# A nanobody against a Thermoprotei DUF211 domain-containing protein

Target, the DUF211 domain-containing protein from Thermoprotei: MIKRLVLDVLIPIKGPSIVDIAENLSRVKGVNAVNITVKEVDVETQNIIVVIEGENIDFGETRVLIEELGGVIHSVDQVVAGKKIVEVPREIYEEL

Starting nanobody, numbered sequentially along the chain: EVQLVESGGGLVQAGGSLRLSCVASGITVSKSYLAWYRQPPGNERDWVATIFGSFINYADSVKGRFTVSRDNAKNTLYLQMNSLEPEDTATYYCWDRISRIWGQGTLVTVSS

All structures and outcomes described here are computed, not measured.

## CDR1 and CDR3 along the target's helices

From what the model says, K31S likely enhances binding. The binder's Lys31, in CDR1, lies against target Glu23 and forms a salt bridge with it. Serine gives up both interactions but keeps a backbone hydrogen bond to target Asn24. The lost contacts do not explain the gain, although a long, flexible lysine may cost more to immobilize than its salt bridge repays. This mutant becomes the current lead.

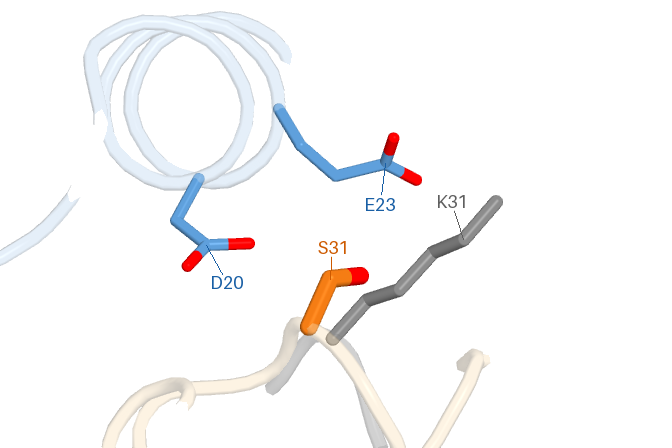
K31S beside target Asp20 and Glu23, with the old side chain gray, the new one orange and target residues blue. These views use one predicted model apiece and draw its polar contacts as dashes; the description keeps to bonds found in a majority of the models.

As far as predicted binding goes, S31N is neutral. Asparagine retains the backbone bond to target Asn24 and adds a hydrogen bond to Glu23, which may do little more than replace a bond to water. Ser31 stays.

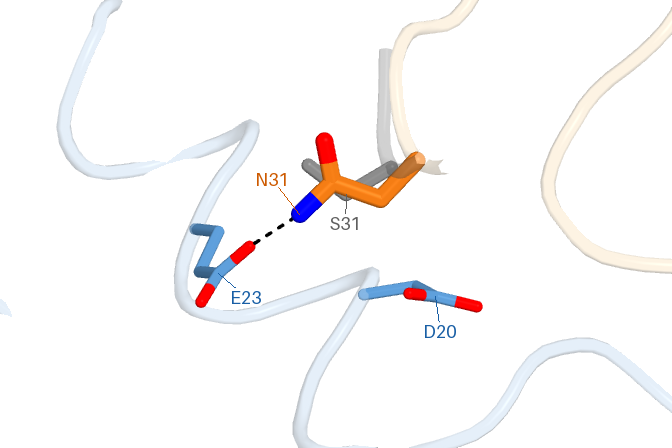
S31N near target Asp20 and Glu23.

With S99N, the binder is expected to hold the target far more loosely. Ser99 in CDR3 only grazes target Arg27, yet the mutant cannot be placed reliably on the target. So slight a contact does not explain the loss, and the substitution is set aside.

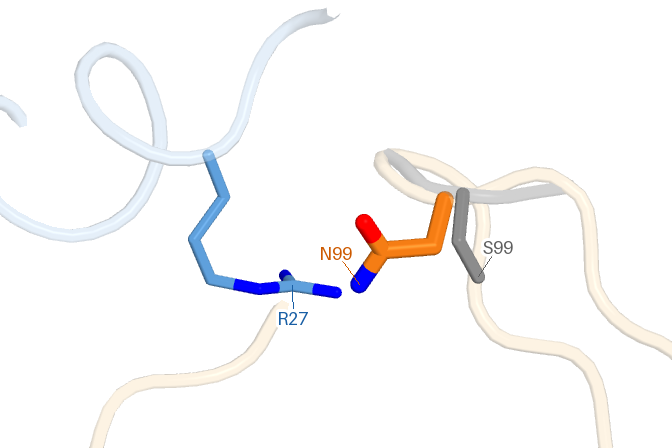
S99N near target Arg27, with the mutant superimposed on the earlier pose.

For the binder carrying S31Y/F52Y/R97H, modeled association is strongly disfavored relative to the current lead. In the lead, Phe52 of CDR2 covers target Pro16, Asp20, Ile21, Asn24 and Leu69, while Arg97 of CDR3 pairs with Glu61 and Glu68 and rests against Leu65. The mutant has no dependable binding mode. Largely uncharged histidine would replace those salt bridges poorly, but this mutant cannot separate the three substitutions.

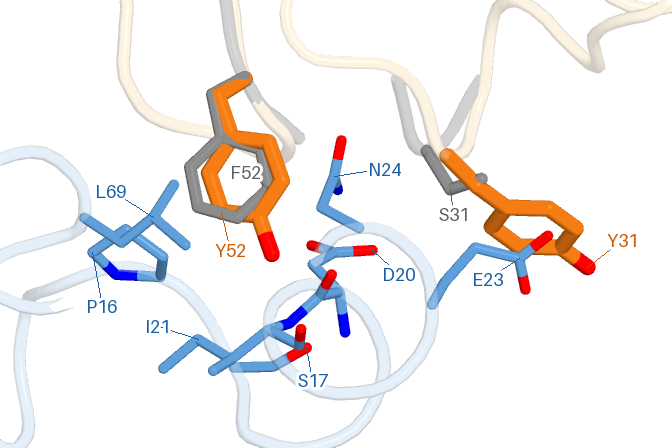
F52Y and S31Y superimposed on the earlier pose, near target Pro16, Asp20, Glu23, Asn24 and Leu69.

The predicted interaction of the I98V mutant loses strength against the current lead. Ile98 in CDR3 fits among target Asn24, Arg27, Val28 and Leu65. Valine is one carbon smaller and may underfill this partly hydrophobic site, though the mutant's placement is too uncertain to show it.

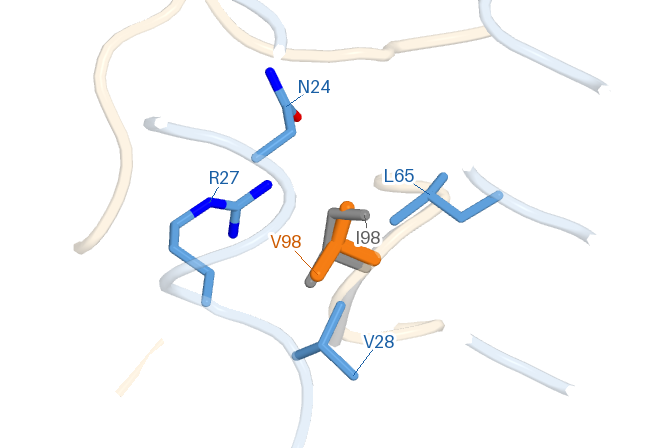
I98V among target Asn24, Arg27, Val28 and Leu65.

Modeled next is G53E/D96E/I98N, which appears to impair binding severely. It adds a charge where the binder's Gly53 skims target Asp20, lengthens the Asp96 side chain that pairs with target Arg27, and makes position 98 polar. No convincing complex emerges. Charge repulsion and lost hydrophobic contact are both plausible causes, but neither is isolated.

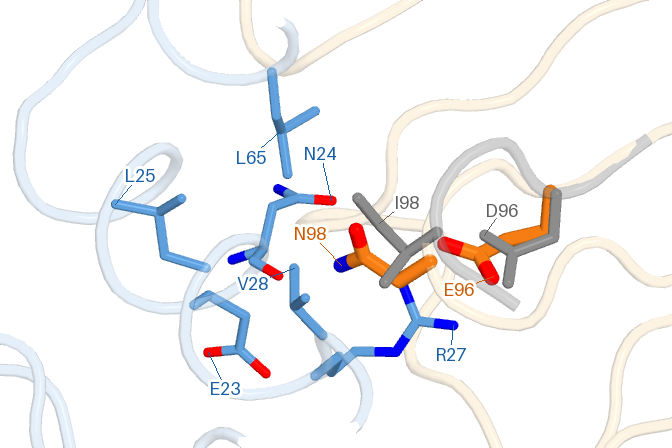
I98N and D96E superimposed on the earlier pose, near target Asn24, Arg27, Val28 and Leu65.

## CDR2 and the neighboring CDR1

According to the model, F52M likely enhances binding. Methionine keeps phenylalanine's contacts with target Pro16 and Leu69 and drops those with Asp20, Ile21 and Asn24. One inference is that the nonpolar contacts are the useful ones, and that a ring with no hydrogen-bonding group is an imperfect neighbor for Asp20 and Asn24. The current lead is now K31S/F52M.

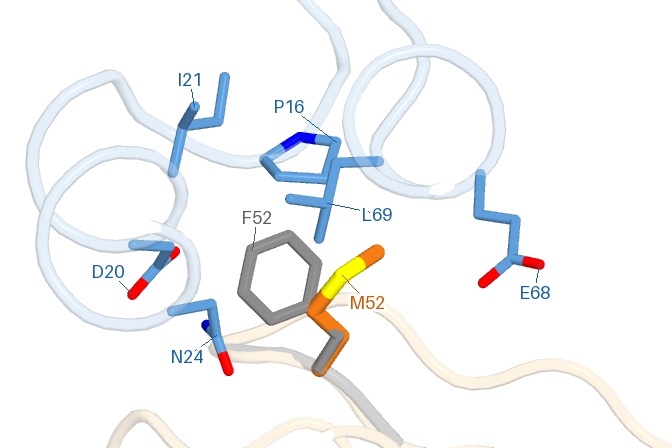
F52M among target Pro16, Asp20, Ile21, Asn24 and Leu69.

In terms of computed binding, S31D is highly detrimental. In the current lead, Ser31 hydrogen-bonds to target Glu23 and, through a backbone bond, to Asn24. Aspartate holds no lasting contact, plausibly because Glu23 and nearby Asp20 repel it. The binder shifts, bringing framework residues Tyr37 and Trp47 against target Glu68, while its Ile27 leaves target Arg27 and its Tyr33 loses a backbone bond to Asn24.

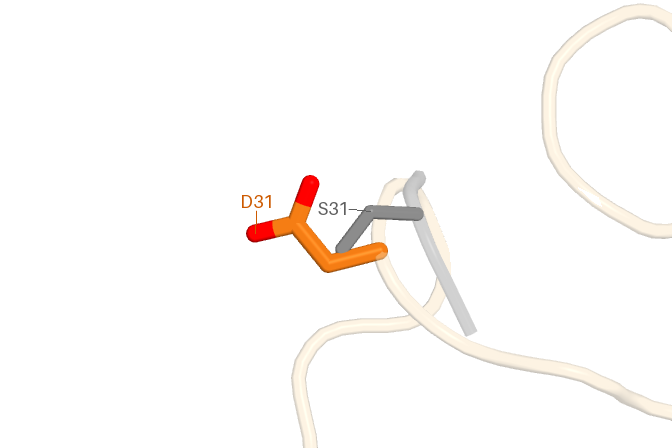
S31D with the previous binder superimposed on the new pose and no target residue close enough to draw.

With F55L in place, the binder is predicted to bind about as before. Phe55 of CDR2 lies along the target loop at Lys14, Gly15 and Pro16. Leucine reaches only Pro16, while the binder's Met52 picks up contact with Asn24. A smaller hydrophobic group seems sufficient, but it offers no advantage and Phe55 stays.

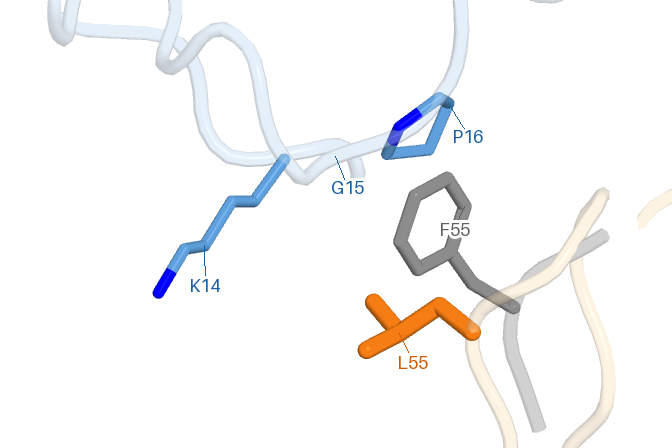
F55L beside target Lys14, Gly15 and Pro16.

For the binder carrying Y33H, predicted association is much less favorable than for the current lead. Tyr33 in CDR1 contacts target Leu65, Glu68 and Leu69, hydrogen-bonds to Glu68 and makes a backbone bond to Asn24. With histidine, the model finds no reliable placement. Its smaller, more polar ring probably covers the leucines poorly.

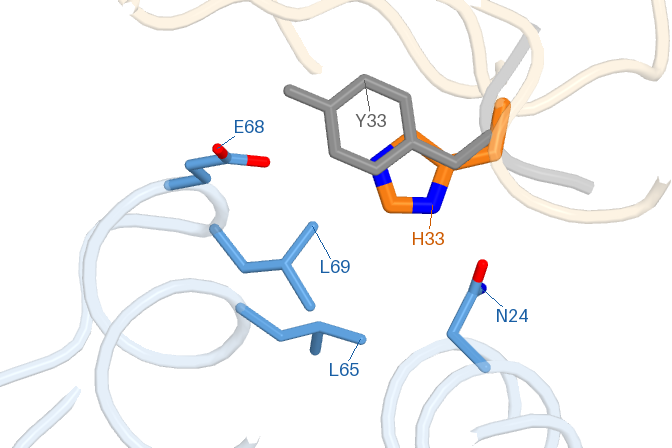
Y33H near target Asn24, Leu65, Glu68 and Leu69.

## The CDR3 contacts

The modeled interaction of the R97N mutant loses much of the current lead's strength. The binder's Arg97 forms salt bridges with target Glu61 and Glu68, and the mutant no longer settles into a credible complex. Asparagine lacks both the charge and the reach to link these glutamates, which suggests that the pairing is an anchor.

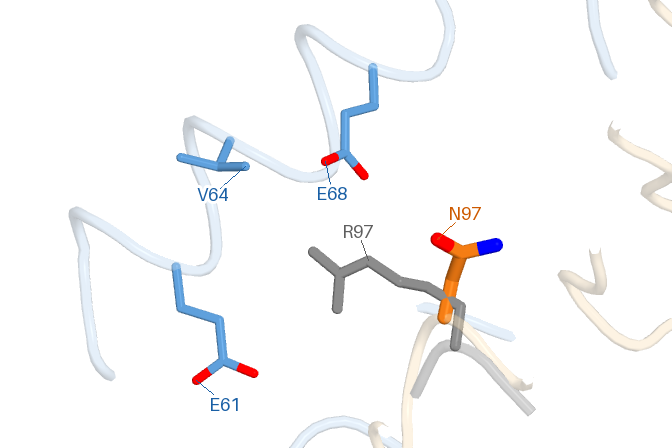
R97N near target Glu61, Val64 and Glu68.

When F55Y/D96E/I98V is modeled, it appears to impair binding. Tyr55 keeps target Gly15 and Pro16 but loses Lys14, and Glu96 preserves the salt bridge to target Arg27. Val98 still touches Asn24, Arg27 and Val28 but falls short of Leu65. Since I98V was also unfavorable alone, it is a likely contributor, although the other two substitutions remain untested singly.

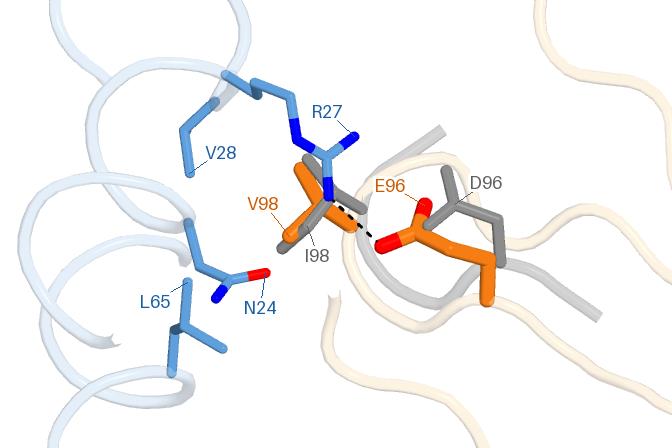
I98V and D96E near target Asn24, Arg27, Val28 and Leu65.

From the model's standpoint, I98Y likely diminishes binding greatly. Isoleucine's fit against target Val28 and Leu65 gives way to an unresolved binding mode. Tyrosine may be too bulky where valine is too small, implying a site with a narrow size preference. Ile98 stays.

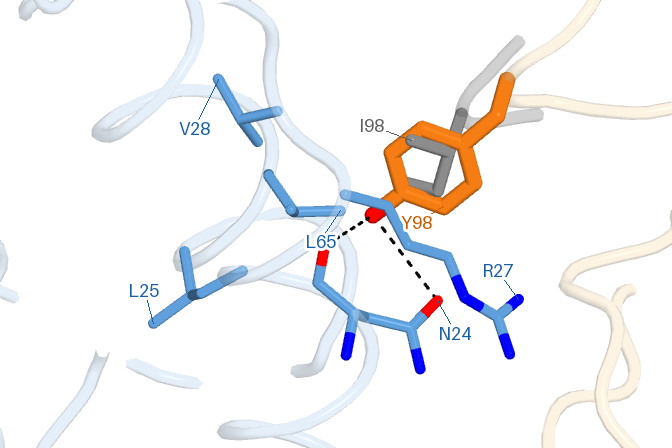
I98Y among target Asn24, Leu25, Arg27, Val28 and Leu65.

## The center and rim of the interface

As far as modeled binding goes, Y33R is strongly detrimental. Arginine could in principle pair with target Glu68, but it removes the ring that covers Leu65 and Leu69, and no trustworthy complex results. Together with Y33H, this points to a need for hydrophobic surface at binder position 33.

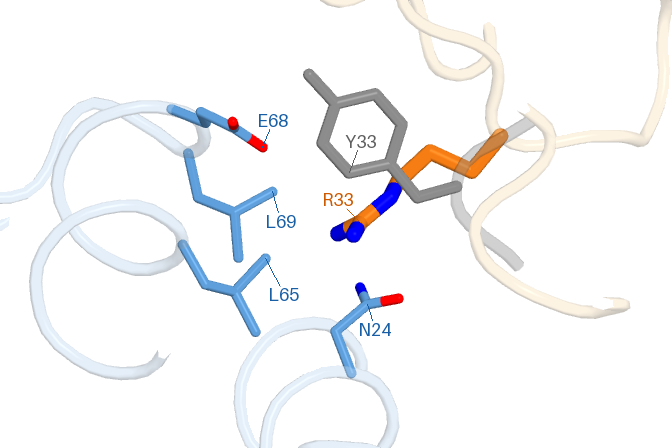
Y33R near target Asn24, Leu65, Glu68 and Leu69.

Once S99T is introduced, the binder is expected to hold the target as before. Threonine, like serine, only brushes target Arg27, so its extra methyl group seems to find little to do. The current lead is unchanged.

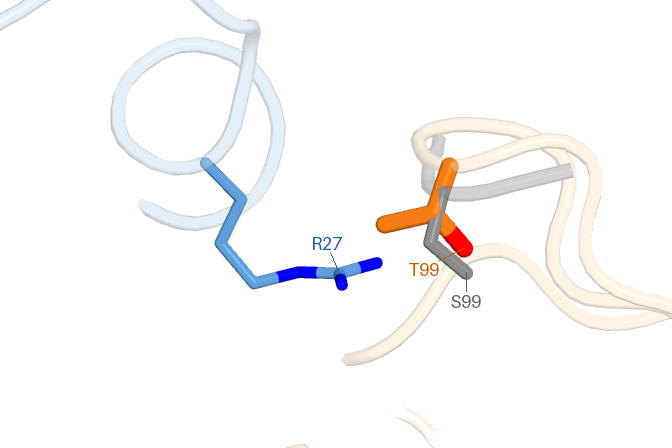
S99T beside target Arg27.

For the binder carrying S31Y, predicted association is on par with the current lead. Tyrosine exchanges serine's hydrogen bond to target Glu23 for packing against Val19 and Glu23, and keeps the backbone bond to Asn24. This position evidently has room for a large neutral residue, which makes S31Y an unlikely culprit in S31Y/F52Y/R97H. Ser31 is retained.

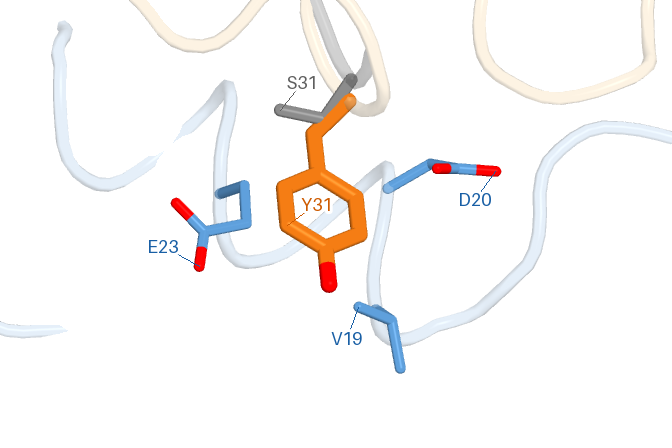
S31Y near target Val19, Asp20 and Glu23.

The computed interaction of the Y33F/M52Y/S99N mutant gains strength over the current lead. Phe33 still covers target Leu65 and Leu69 and lies against Asn24, but loses tyrosine's hydrogen bonds. Tyr52 keeps methionine's contacts with Pro16 and Leu69, also touches Asp20, and hydrogen-bonds to Asp20 and Asn24, so it appears to suit both the nonpolar and polar parts of its site. Asn99 makes no persistent contact.

The binder also repositions. Its framework Tyr37 now hydrogen-bonds to target Glu68, and Trp47 meets Glu67 and Glu68. Meanwhile, binder Ile27 and Asp96 both release target Arg27, and Ser31 loses its bond to Asn24. S31D recruited the same framework residues with a poor outcome, so their involvement alone does not ensure a gain. No single substitution can be credited, and the earlier setbacks with Asn99 and Tyr52 suggest that context matters. All three are carried forward.

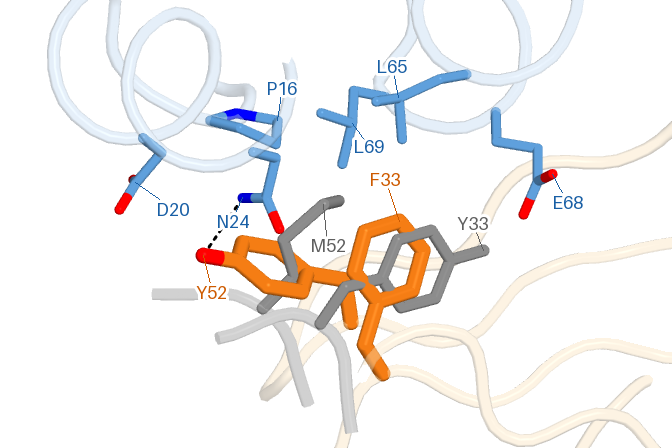
Y33F and M52Y among target Pro16, Asp20, Asn24, Leu65, Glu68 and Leu69.

Modeled on this new lead, S54D appears to leave binding unaffected. Neither serine nor aspartate at this CDR2 position keeps in contact with the target, so the added charge probably faces solvent. Ser54 stays.

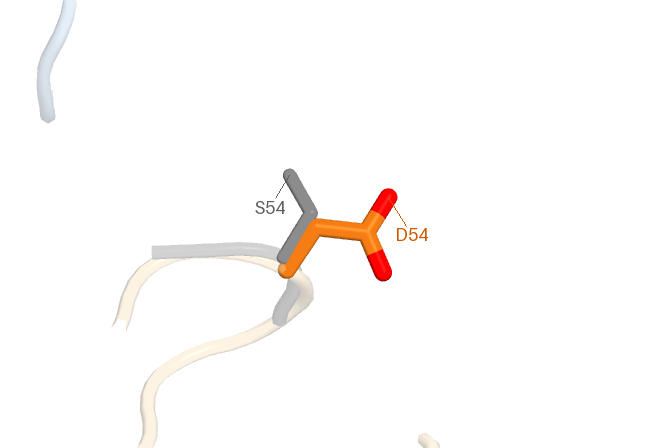
S54D, with no target residue close enough to draw.

## The assembled interface

The best design overall carries K31S/Y33F/F52Y/S99N relative to the start. It is predicted to bind far better than the starting nanobody, with moderate confidence in the modeled interface.

Final sequence: EVQLVESGGGLVQAGGSLRLSCVASGITVSSSFLAWYRQPPGNERDWVATIYGSFINYADSVKGRFTVSRDNAKNTLYLQMNSLEPEDTATYYCWDRINRIWGQGTLVTVSS

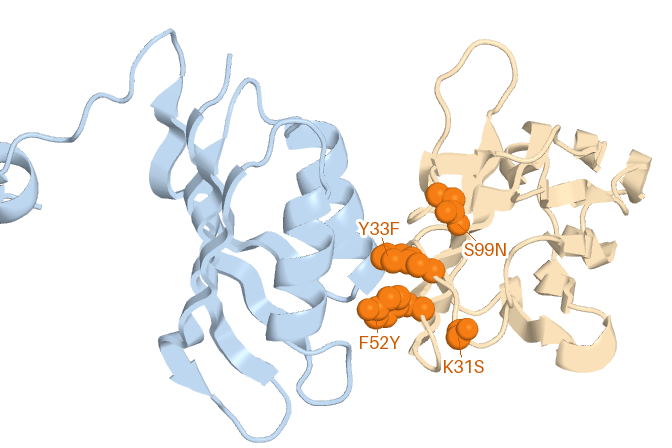
The whole final complex, with the target pale blue, the binder pale orange and side chains that differ from the start as orange spheres.

The predictions favor hydrophobic cover for target Leu65, Leu69 and Pro16, supplied by binder positions 33, 52 and 55. Position 33 does well with phenylalanine or tyrosine and poorly with histidine or arginine. At 52, methionine outperforms phenylalanine, and the best design uses tyrosine, which also reaches target Asp20 and Asn24 with hydrogen bonds. Position 55 accepts phenylalanine or leucine.

The target's acidic residues call for long, positive side chains and polar partners. Binder Arg97 pairs with Glu61 and Glu68, and Arg100 with Glu61. Binder Tyr37 and Thr50 hydrogen-bond to Glu68 and Asn57 to the Glu67 backbone, while Tyr37 and Trp47 cover Val64. Of these binder residues, only Arg97 was varied, and the predictions favor keeping it.

Isoleucine is preferred at binder position 98 over smaller or bulkier residues, although that evidence comes from the earlier pose and Ile98 is not among the final design's main contacts. Position 31 does best uncharged, and aspartate there, near target Glu23, is especially disfavored. Even a position with little contact, such as 99, is best judged together with the substitutions around it.